Redesigning a minibinder against a methyltransferase domain-containing protein

The target is a methyltransferase domain-containing protein from Actinomycetes; the sequence used may be one domain of it. Everything here, structures and binding outcomes alike, was computed, and nothing was measured in a laboratory.

Target sequence: MSLAFDPVSAYDAAFTGKTTHVVDDVGRIEPFDVAMWSSEPDWVDRALFIDPCDAETIDIGCGPGRLVGALAARHVFAMGIDVSQEAVRQTRDRGALALLRDVYTKIPGEGSWTYALLADGNLGIGGDPVRLLARVGEVLVPGGRVIAEVADHGTGLVRERRRLRVDGRLSVPFDWAVVGLDAIDDVAAAAGMRVVSTRTVGTRHTATMVRDTA

Starting design, a 63-residue minibinder: MSKIEIIIALAKSMGKVYKIIVQLPKLEDDSDDDDQEFYIGVMDNLVKSENSLRKAEEKIKKQ

This is the structural model for those sequences.
Amino acid sequence: MSLAFDPVSAYDAAFTGKTTHVVDDVGRIEPFDVAMWSSEPDWVDRALFIDPCDAETIDIGCGPGRLVGALAARHVFAMGIDVSQEAVRQTRDRGALALLRDVYTKIPGEGSWTYALLADGNLGIGGDPVRLLARVGEVLVPGGRVIAEVADHGTGLVRERRRLRVDGRLSVPFDWAVVGLDAIDDVAAAAGMRVVSTRTVGTRHTATMVRDTA
Amino acid sequence: MSKIEIIIALAKSMGKVYKIIVQLPKLEDDSDDDDQEFYIGVMDNLVKSENSLRKAEEKIKKQ
């Protein structure tokens, strides 16, 4: 009998191109769109994440590096971090900078990053978006900005246990969160941050947040 | 050196720093745990150098 299928191994397998779904704790199943993350950024990605970043940018949960790669192609200094070895490998294969790194461990350049990205629902990492935003605030310069993708108004703050299903194999559950437009102000404030703008392009939304200096 | 030439030189310096930083993660991956902290420290210094060079460039552009 194989040992438990841990979530990091499941993400690694998913990034190799295996058919993957997200399974929540009530049995809802959604496709995990690895192909989207492996493709070139579309015009929505450019408007929400790439165009605003004209200085040192860290992409948290960078996946195969579509955003990091696009920033680097514009000569913006960008670095990705991810816990998946396969994601990091694919980002480096694009010629972009990535580290195998958990956001809660030491990150090169802490206190010096101008922008931090939490795209593709990555504000949900670890199931504790307040803790995550507070940690990301430590990585930024004073006045630096987090650009986080958020869900539709009406979602609120949802915390859940998720599993990945990769080629039919179900991972051990892990903590996740979803934060909607209607909850992001309270989440940011609890993390010592303030929402300075929101943006909607098509069906996707971001909130831009700064660390409170007072 | 003219103002424009200084701006170009700062941009080139940032590019050289980037080329160094891109090589370091592979060395860090291939190293043992003690050496990994060393490479993280080197990367930390170089990321901070990029930030300082860009801030210098911004100051000159605004003059």
């Amino acid at each position: 009998m194989s040992l438990a299928f841990d979530p990091v191994s499941a993400y690694d397998a998913a990034f190799t191109g295996k058919t993957t779904h997200v399974v929540d704790d009530v049995g809802r199943i959604e496709p995990f769109d690895v192909a989207m993350w492996s493709s070139e950024p579309d015009w929505v990605d450019r408007a929400l994440f790439i165009d605003p970043c004209d200085a040192e940018t860290i992409d948290i949960g960078c996946g195969p590096g579509r955003l990091v790669g696009a920033l680097a192609a514009r000569h913006v200094f960008a670095m990705g971090i991810d816990v998946s070895q396969e994601a990091v490998r694919q980002t480096r294969d694009r010629g972009a900078l990535a580290l195998l790194r958990d956001v809660y461990t030491k990150i090169p350049g802490e206190g010096s990053w101008t922008y931090a990205l939490l795209a593709d629902g990555n504000l949900g990492i670890g199931g504790d978006p307040v803790r995550l935003l507070a940690r990301v605030g430590e990585v930024l310069v004073p006045g630096g900005r987090v650009i986080a993708e958020v869900a539709d108004h009406g979602t609120g703050l949802v915390r859940e246990r998720r599993r990945l299903r990769v080629d039919g194999r179900l991972s051990v559950p892990f903590d996740w969160a979803v934060v909607g437009l209607d909850a992001i102000d309270d989440v940011a404030a609890a993390a010592g941050m303030r929402v300075v703008s929101t943006r909607t392009v098509g069906t996707r939304h971001t909130a831009t947040m700064v660390r409170d200096t007072a | 050196m003219s103002k424009i030439e200084i701006i170009i030189a700062l941009a080139k310096s940032m590019g050289k720093v980037y080329k160094i930083i891109v090589q370091l993660p592979k060395l860090e991956d291939d190293s043992d745990d003690d050496d990994q902290e060393f490479y993280i420290g080197v990367m930390d210094n170089l990321v901070k150098s990029e930030n300082s060079l860009r801030k210098a460039e911004e100051k000159i552009k605004k003059q």

The starting design placed two helices on the target. On helix 1, Y18 and I21 packed against the target's F77, with I21 also reaching L97. P25 lay on L97 and L99, while E28 and D29 formed salt bridges with R101 and R92. On helix 2, I40, M43 and V47 packed along the target loop around P108, and the side chain of D44 hydrogen-bonded to the backbone of G109. K48 packed on G109 and E50 on F77. Farther along, N51 and R54 met the target's E56, S112 and T114. Each mutant below was built on the running best, and replaced it only if predicted to bind better.

The first mutant combined V22->S + M43->R + E50->D. V22 only grazed the target's L97, M43 packed on L99 and P108, and E50 packed on F77. Under these edits, predicted binding to the target was far worse, and the start remained the running best. The model settled on no reliable placement, so no new contacts can be read. R43 would have put a charge where a greasy side chain had sat, which may have hurt, but three edits share the blame.

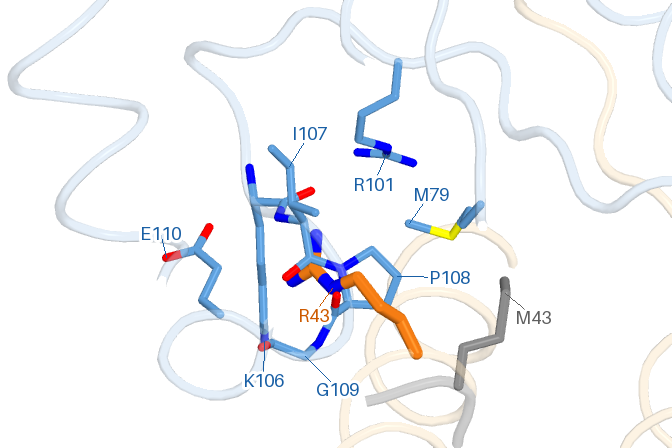
M43->R, with the old side chain gray, the new one orange and target residues including P108 and G109 blue, the variant laid onto the earlier pose. These views use one predicted model apiece and draw its polar contacts as dashes; the description keeps to bonds found in a majority of the models.

Next came Y18->F + V47->T + R54->E. Y18 packed on the target's F77, V47 touched F77, P108, G109 and W113, and R54 packed on A55 and E56, with a salt bridge to E56 and a hydrogen bond to T114. Assessed together, these edits left the binder far behind the running best, by prediction, so they were dropped. Again no dependable pose emerged. One plausible cause is that E54 would face E56 with like charge.

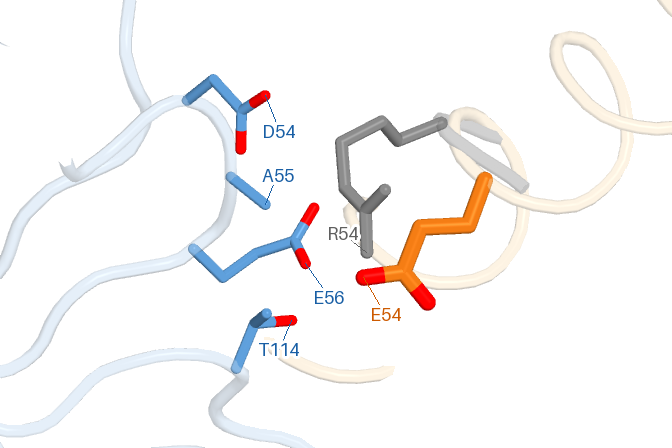
R54->E near the target's A55, E56 and T114, the variant laid onto the earlier pose.

The next mutant carried one edit, K48->L. K48 packed on the target's G109. The L48 variant binds the target worse, probably, and was not kept. L48 lost the packing on G109 and only brushed S112. A nonpolar side chain may simply suit this polar stretch of loop poorly.

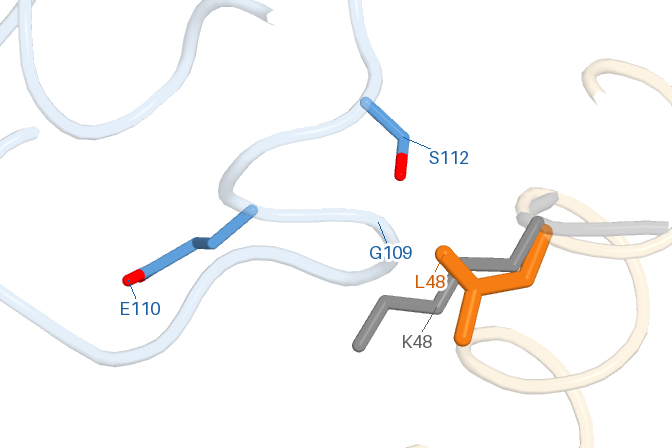
K48->L beside the target's G109, E110 and S112.

Y18->F + V22->I + K48->Q followed. Y18 still packed on the target's F77, V22 grazed L97, and K48 packed on G109. The variant showed strongly reduced predicted binding to the target, and the running best stood. With no trustworthy pose to examine, and three fairly modest changes in size or polarity, the old contacts do not explain so large a drop.

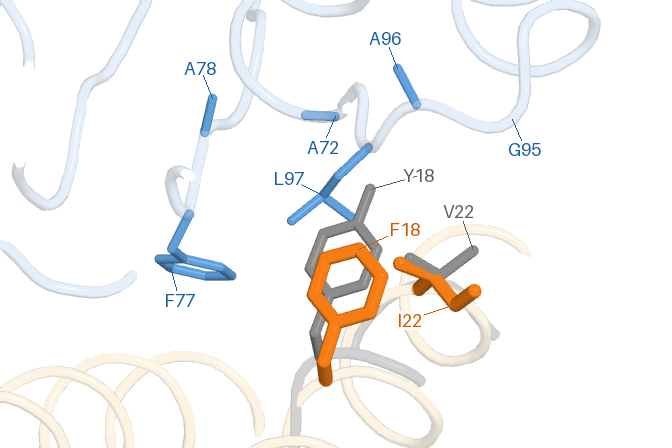
Y18->F and V22->I near the target's F77 and L97.

P25->R + E28->Q + I40->V was tried next. P25 packed on the target's L97 and L99, E28 paired with R101, and I40 packed on R101, K106 and P108. Together, the edits are expected to lower affinity for the target greatly, and they were set aside. The model gave no firm placement. R25 would bring a charge to a largely greasy patch, a possible cause that the combination cannot confirm.

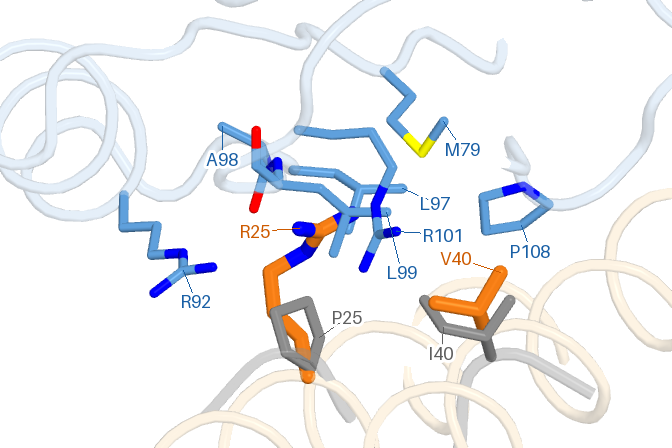
P25->R and I40->V near the target's L97, L99, R101 and P108, the variant laid onto the earlier pose.

Then came D44->H + N51->H + R54->F. D44 hydrogen-bonded to the backbone of the target's G109; N51 packed on E56 and S112 and hydrogen-bonded to E56 and the S112 backbone; R54 held E56 and T114 and packed on A55. With these edits, predicted binding was far worse, and the mutant was discarded. The binder took a different pose: H44 met E56 and F77, while H51 and F54 packed on H75, with H51 also hydrogen-bonded to its backbone. Losing the charges of D44 and R54 may have loosened the original arrangement.

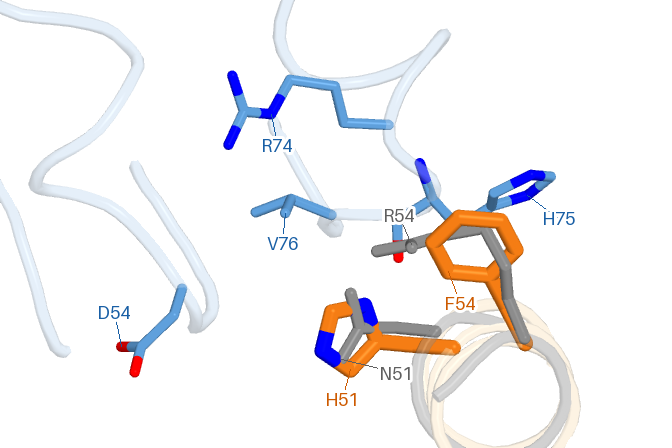
N51->H and R54->F near the target's H75, the old binder laid onto the new pose.

D29->N + I40->L + V47->L was the next set. D29 formed a salt bridge with the target's R92, I40 packed on R101, K106 and P108, and V47 sat among F77, P108, G109 and W113. When assessed, the binder fell far short of the running best, according to the prediction, so the latter stayed. No pose was reliable enough to read. L47 may have been too large for its closely lined site, though the other edits could matter as much.

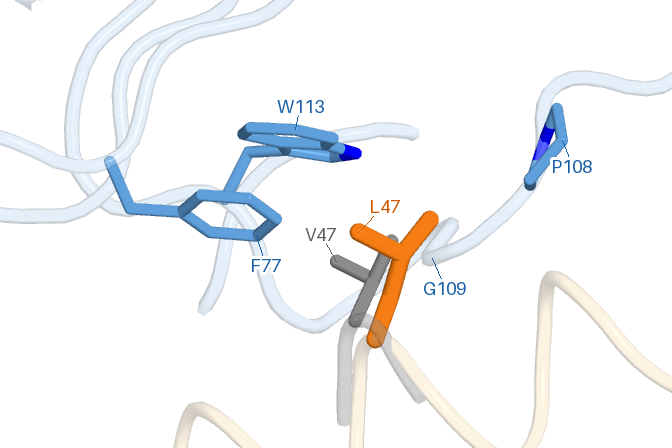
V47->L among the target's F77, P108, G109 and W113.

The next mutant joined D29->Y + D44->E + E50->D. D29 still paired with the target's R92, D44 bonded to the G109 backbone, and E50 packed on F77. This variant binds the target far worse, probably, and went no further. Its placement was too uncertain to yield contacts. E44 and D50 keep their charge but change in length, so a disturbed fit is possible.

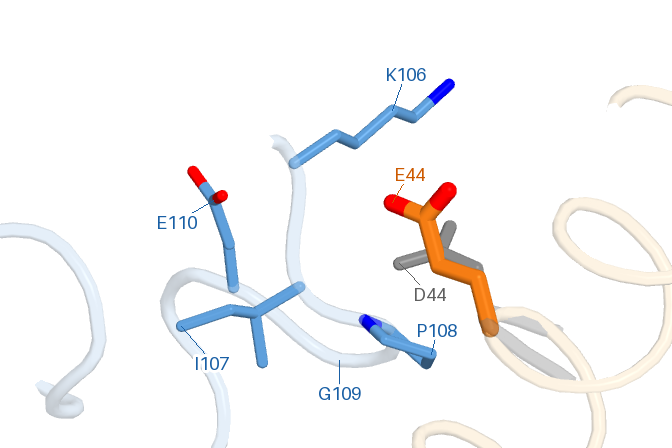
D44->E near the target's K106, P108 and G109, the variant laid onto the earlier pose.

K48->R was tested alone. K48 packed on the target's G109. The variant showed improved predicted binding to the target and became the running best. R48 kept the G109 contact and added a hydrogen bond to the backbone of E110. Nearby, N51 gained contacts with F77 and the S112 side chain but lost its bond to E56, K55 gained a salt bridge with E56, and R54 lost T114. Arginine keeps the positive charge and has more hydrogen-bonding capacity, which likely helped.

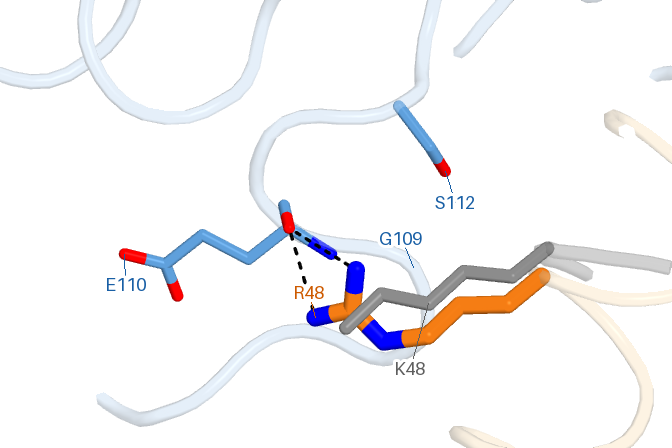
K48->R beside the target's G109, E110 and S112.

On that design came V22->L + G41->D + N51->V. V22 grazed the target's L97, G41 had no steady contact, and N51 packed on E56 and F77 while hydrogen-bonding to S112 and its backbone. Together the edits are expected to raise affinity for the target, and all three were carried forward. L22 now packed on L97, D41 formed a salt bridge with K106, and V51 kept its packing but lost the hydrogen bonds. R54 moved from A55 and E56 toward F77 and the H75 backbone. The larger L22 and the new charge pair may have outweighed the losses, but the edits were never separated.

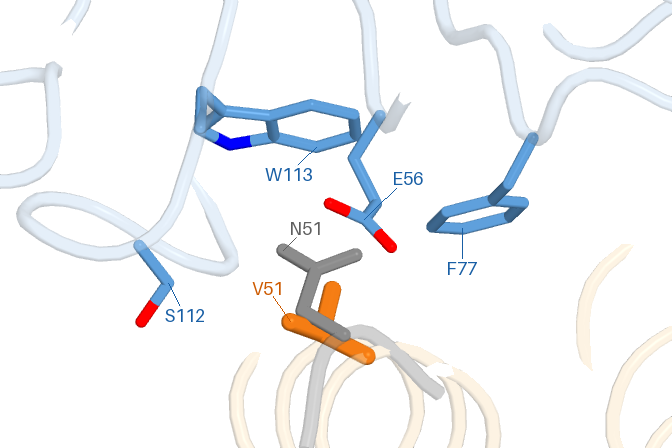
N51->V near the target's E56, F77 and S112.

I21->L was a single edit. I21 packed on the target's F77 and L97. Under it, predicted binding was essentially unaffected, so the running best was retained. L21 touched the same two residues, with small shifts elsewhere. The two side chains are equally greasy and equal in size, which fits the result.

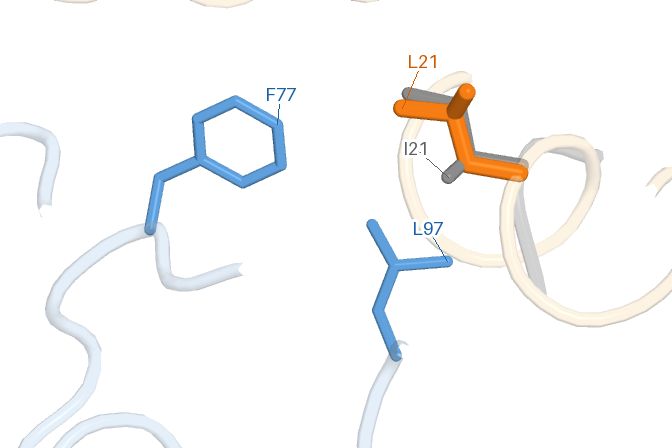
I21->L against the target's F77 and L97.

I40->V was also tried alone. I40 packed on the target's R101, K106 and P108. Assessed this way, the binder performed about like the running best, as predicted, and the edit was not adopted. V40 kept all three contacts, so the slightly smaller side chain was apparently enough.

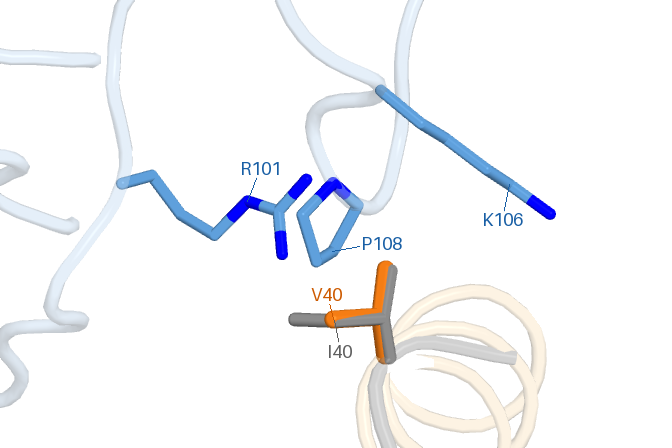
I40->V against the target's R101, K106 and P108.

L22->I + Q36->E + D44->Y came next. L22 packed on the target's L97, Q36 grazed L100 and R101, and D44 touched P108, formed a salt bridge with K106 and bonded to the G109 backbone. This variant binds the target far worse, probably, and was rejected. No credible pose remained to inspect. Y44 lacks the charge that had paired with K106, a likely but unisolated factor.

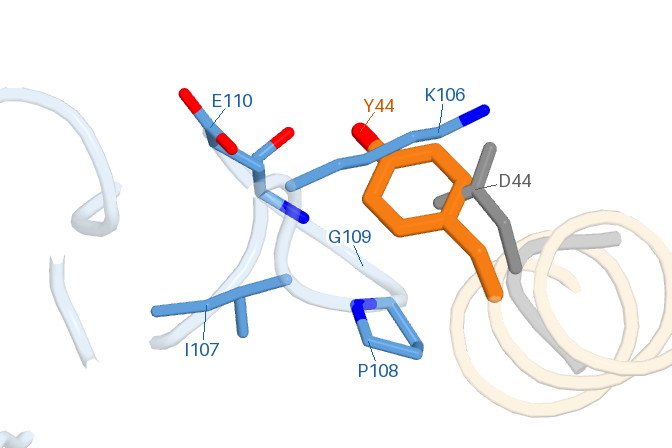
D44->Y near the target's K106, P108 and G109, the variant laid onto the earlier pose.

The next mutant combined K26->E + E28->I + E50->Q. K26 and, by this stage, E28 had no steady contact with the target, while E50 packed on F77. It showed improved predicted binding to the target and became the running best. E26 packed on R92, I28 grazed L99, and Q50 stayed on F77. P25 shifted from R92 to L97, A98 and L99. Replacing a positive charge with a negative one near R92 probably helped, though credit belongs to the set.

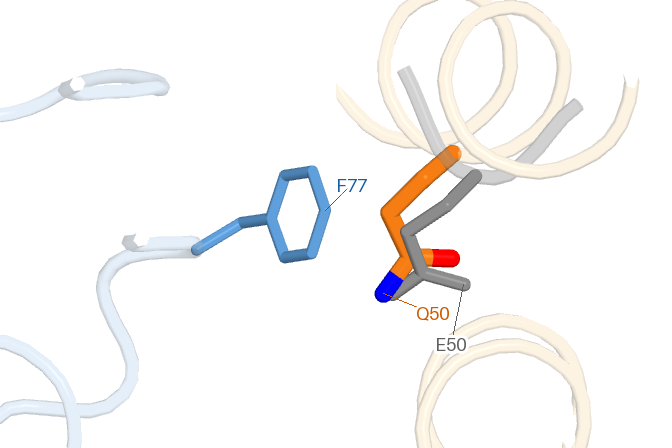
E50->Q against the target's F77.

Y18->L + P25->V + R48->I followed. Y18 packed on the target's F77, P25 on L97, A98 and L99, and R48 on G109, with hydrogen bonds to S112 and the E110 backbone. The edits are expected to lower affinity for the target, and none was kept. L18 held F77, but V25 packed on R92 instead, and I48 only skimmed G109 and S112. I48 cannot replace arginine's side-chain hydrogen bonds, which may account for part of the loss.

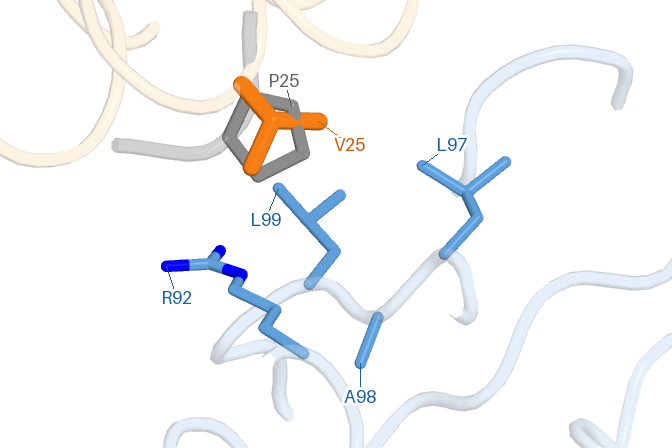
P25->V near the target's R92, L97, A98 and L99.

D44->P stood alone. D44 packed on the target's P108 and hydrogen-bonded to the G109 backbone. With P44, predicted binding was far worse, and the running best was unchanged. No dependable pose resulted. Proline has no such hydrogen-bonding side chain and tends to disrupt a helix, so either effect could be responsible.

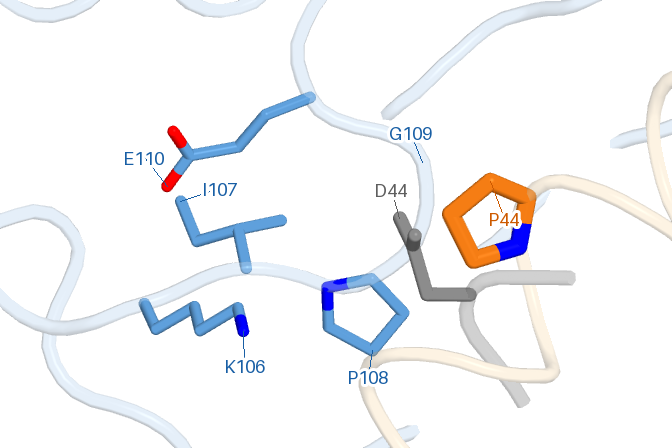
D44->P near the target's K106, P108 and G109.

P25->A + D29->L + N45->H was next. P25 packed on the target's L97, A98 and L99, D29 paired with R92, and N45 touched nothing steadily. When assessed, the binder was predicted to perform about like the running best, and the edits were not carried forward. A25 only grazed the strand, L29 packed on V88 and R92, and H45 made no steady contact. E26 now formed a salt bridge with R92, which may have made up for the lost charge of D29.

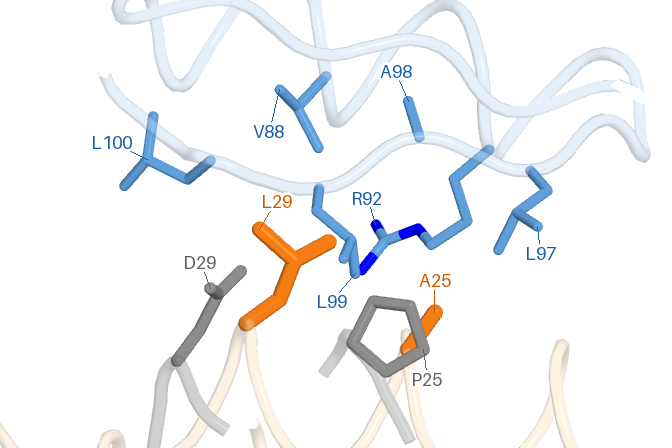
P25->A and D29->L near the target's V88, R92, L97 and L99.

Another mutant brought I21->K + D29->Q + D44->G. I21 packed on the target's F77 and L97, D29 paired with R92, and D44 packed on P108 and bonded to the G109 backbone. This variant binds the target far worse, probably, and was dropped. K21 kept F77 but lost L97, Q29 hydrogen-bonded to R92 and packed on L100, and G44 barely reached P108 and G109. Glycine has no side chain to replace D44's hydrogen bond, a likely contributor.

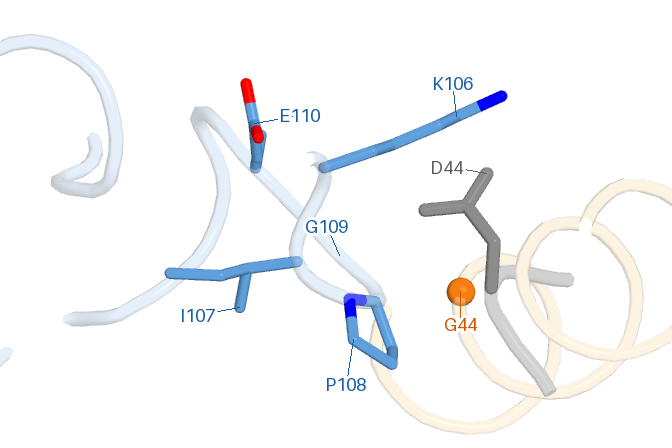
D44->G near the target's K106, P108 and G109.

That was the last mutant, and the best design overall was the one carrying V22->L, K26->E, E28->I, G41->D, K48->R, E50->Q and N51->V. It is predicted to bind far better than the start.

Final design: MSKIEIIIALAKSMGKVYKIILQLPELIDDSDDDDQEFYIDVMDNLVRSQVSLRKAEEKIKKQ

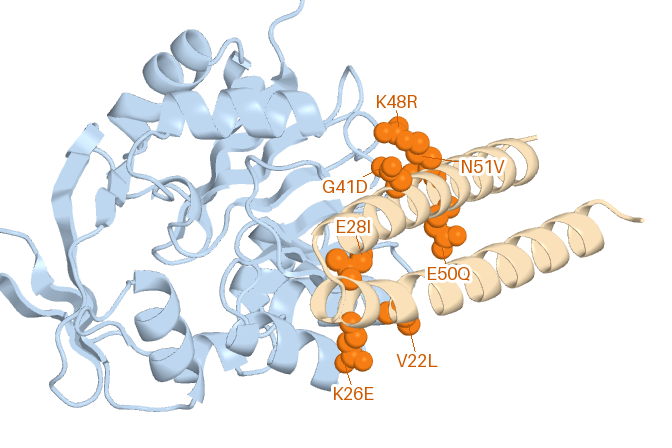
The whole final complex, with the target pale blue, the binder pale orange and the side chains that differ from the start shown as orange spheres.

What the predictions favor for this target is a greasy center with well-placed charges around it. Toward the target's F77 and L97, binder positions 18, 21 and 22 call for nonpolar or aromatic side chains. I21 and L21 looked interchangeable, and L22 came in with a gain, though as part of a set. Position 40 tolerated valine as well as isoleucine. M43 and V47 pack around P108, and they are best left alone, since every set that changed them did far worse.

Position 44 gave the most consistent warning. Aspartate there reaches the backbone of G109, and every replacement accompanied a far worse prediction, though only proline was tested alone. At position 48, arginine is the clearest single gain, while leucine alone was worse. Negative charge suits positions 41 and 26, near the target's K106 and R92, but each was introduced with other edits. D29 also pairs with R92, yet leucine was tolerated there when E26 was present. R54 is worth keeping near E56, since both sets that replaced it did far worse.

The main things to avoid are proline or glycine at position 44, nonpolar side chains at position 48, and added positive charge at positions 21, 25 and 43, where the evidence comes only from combined edits.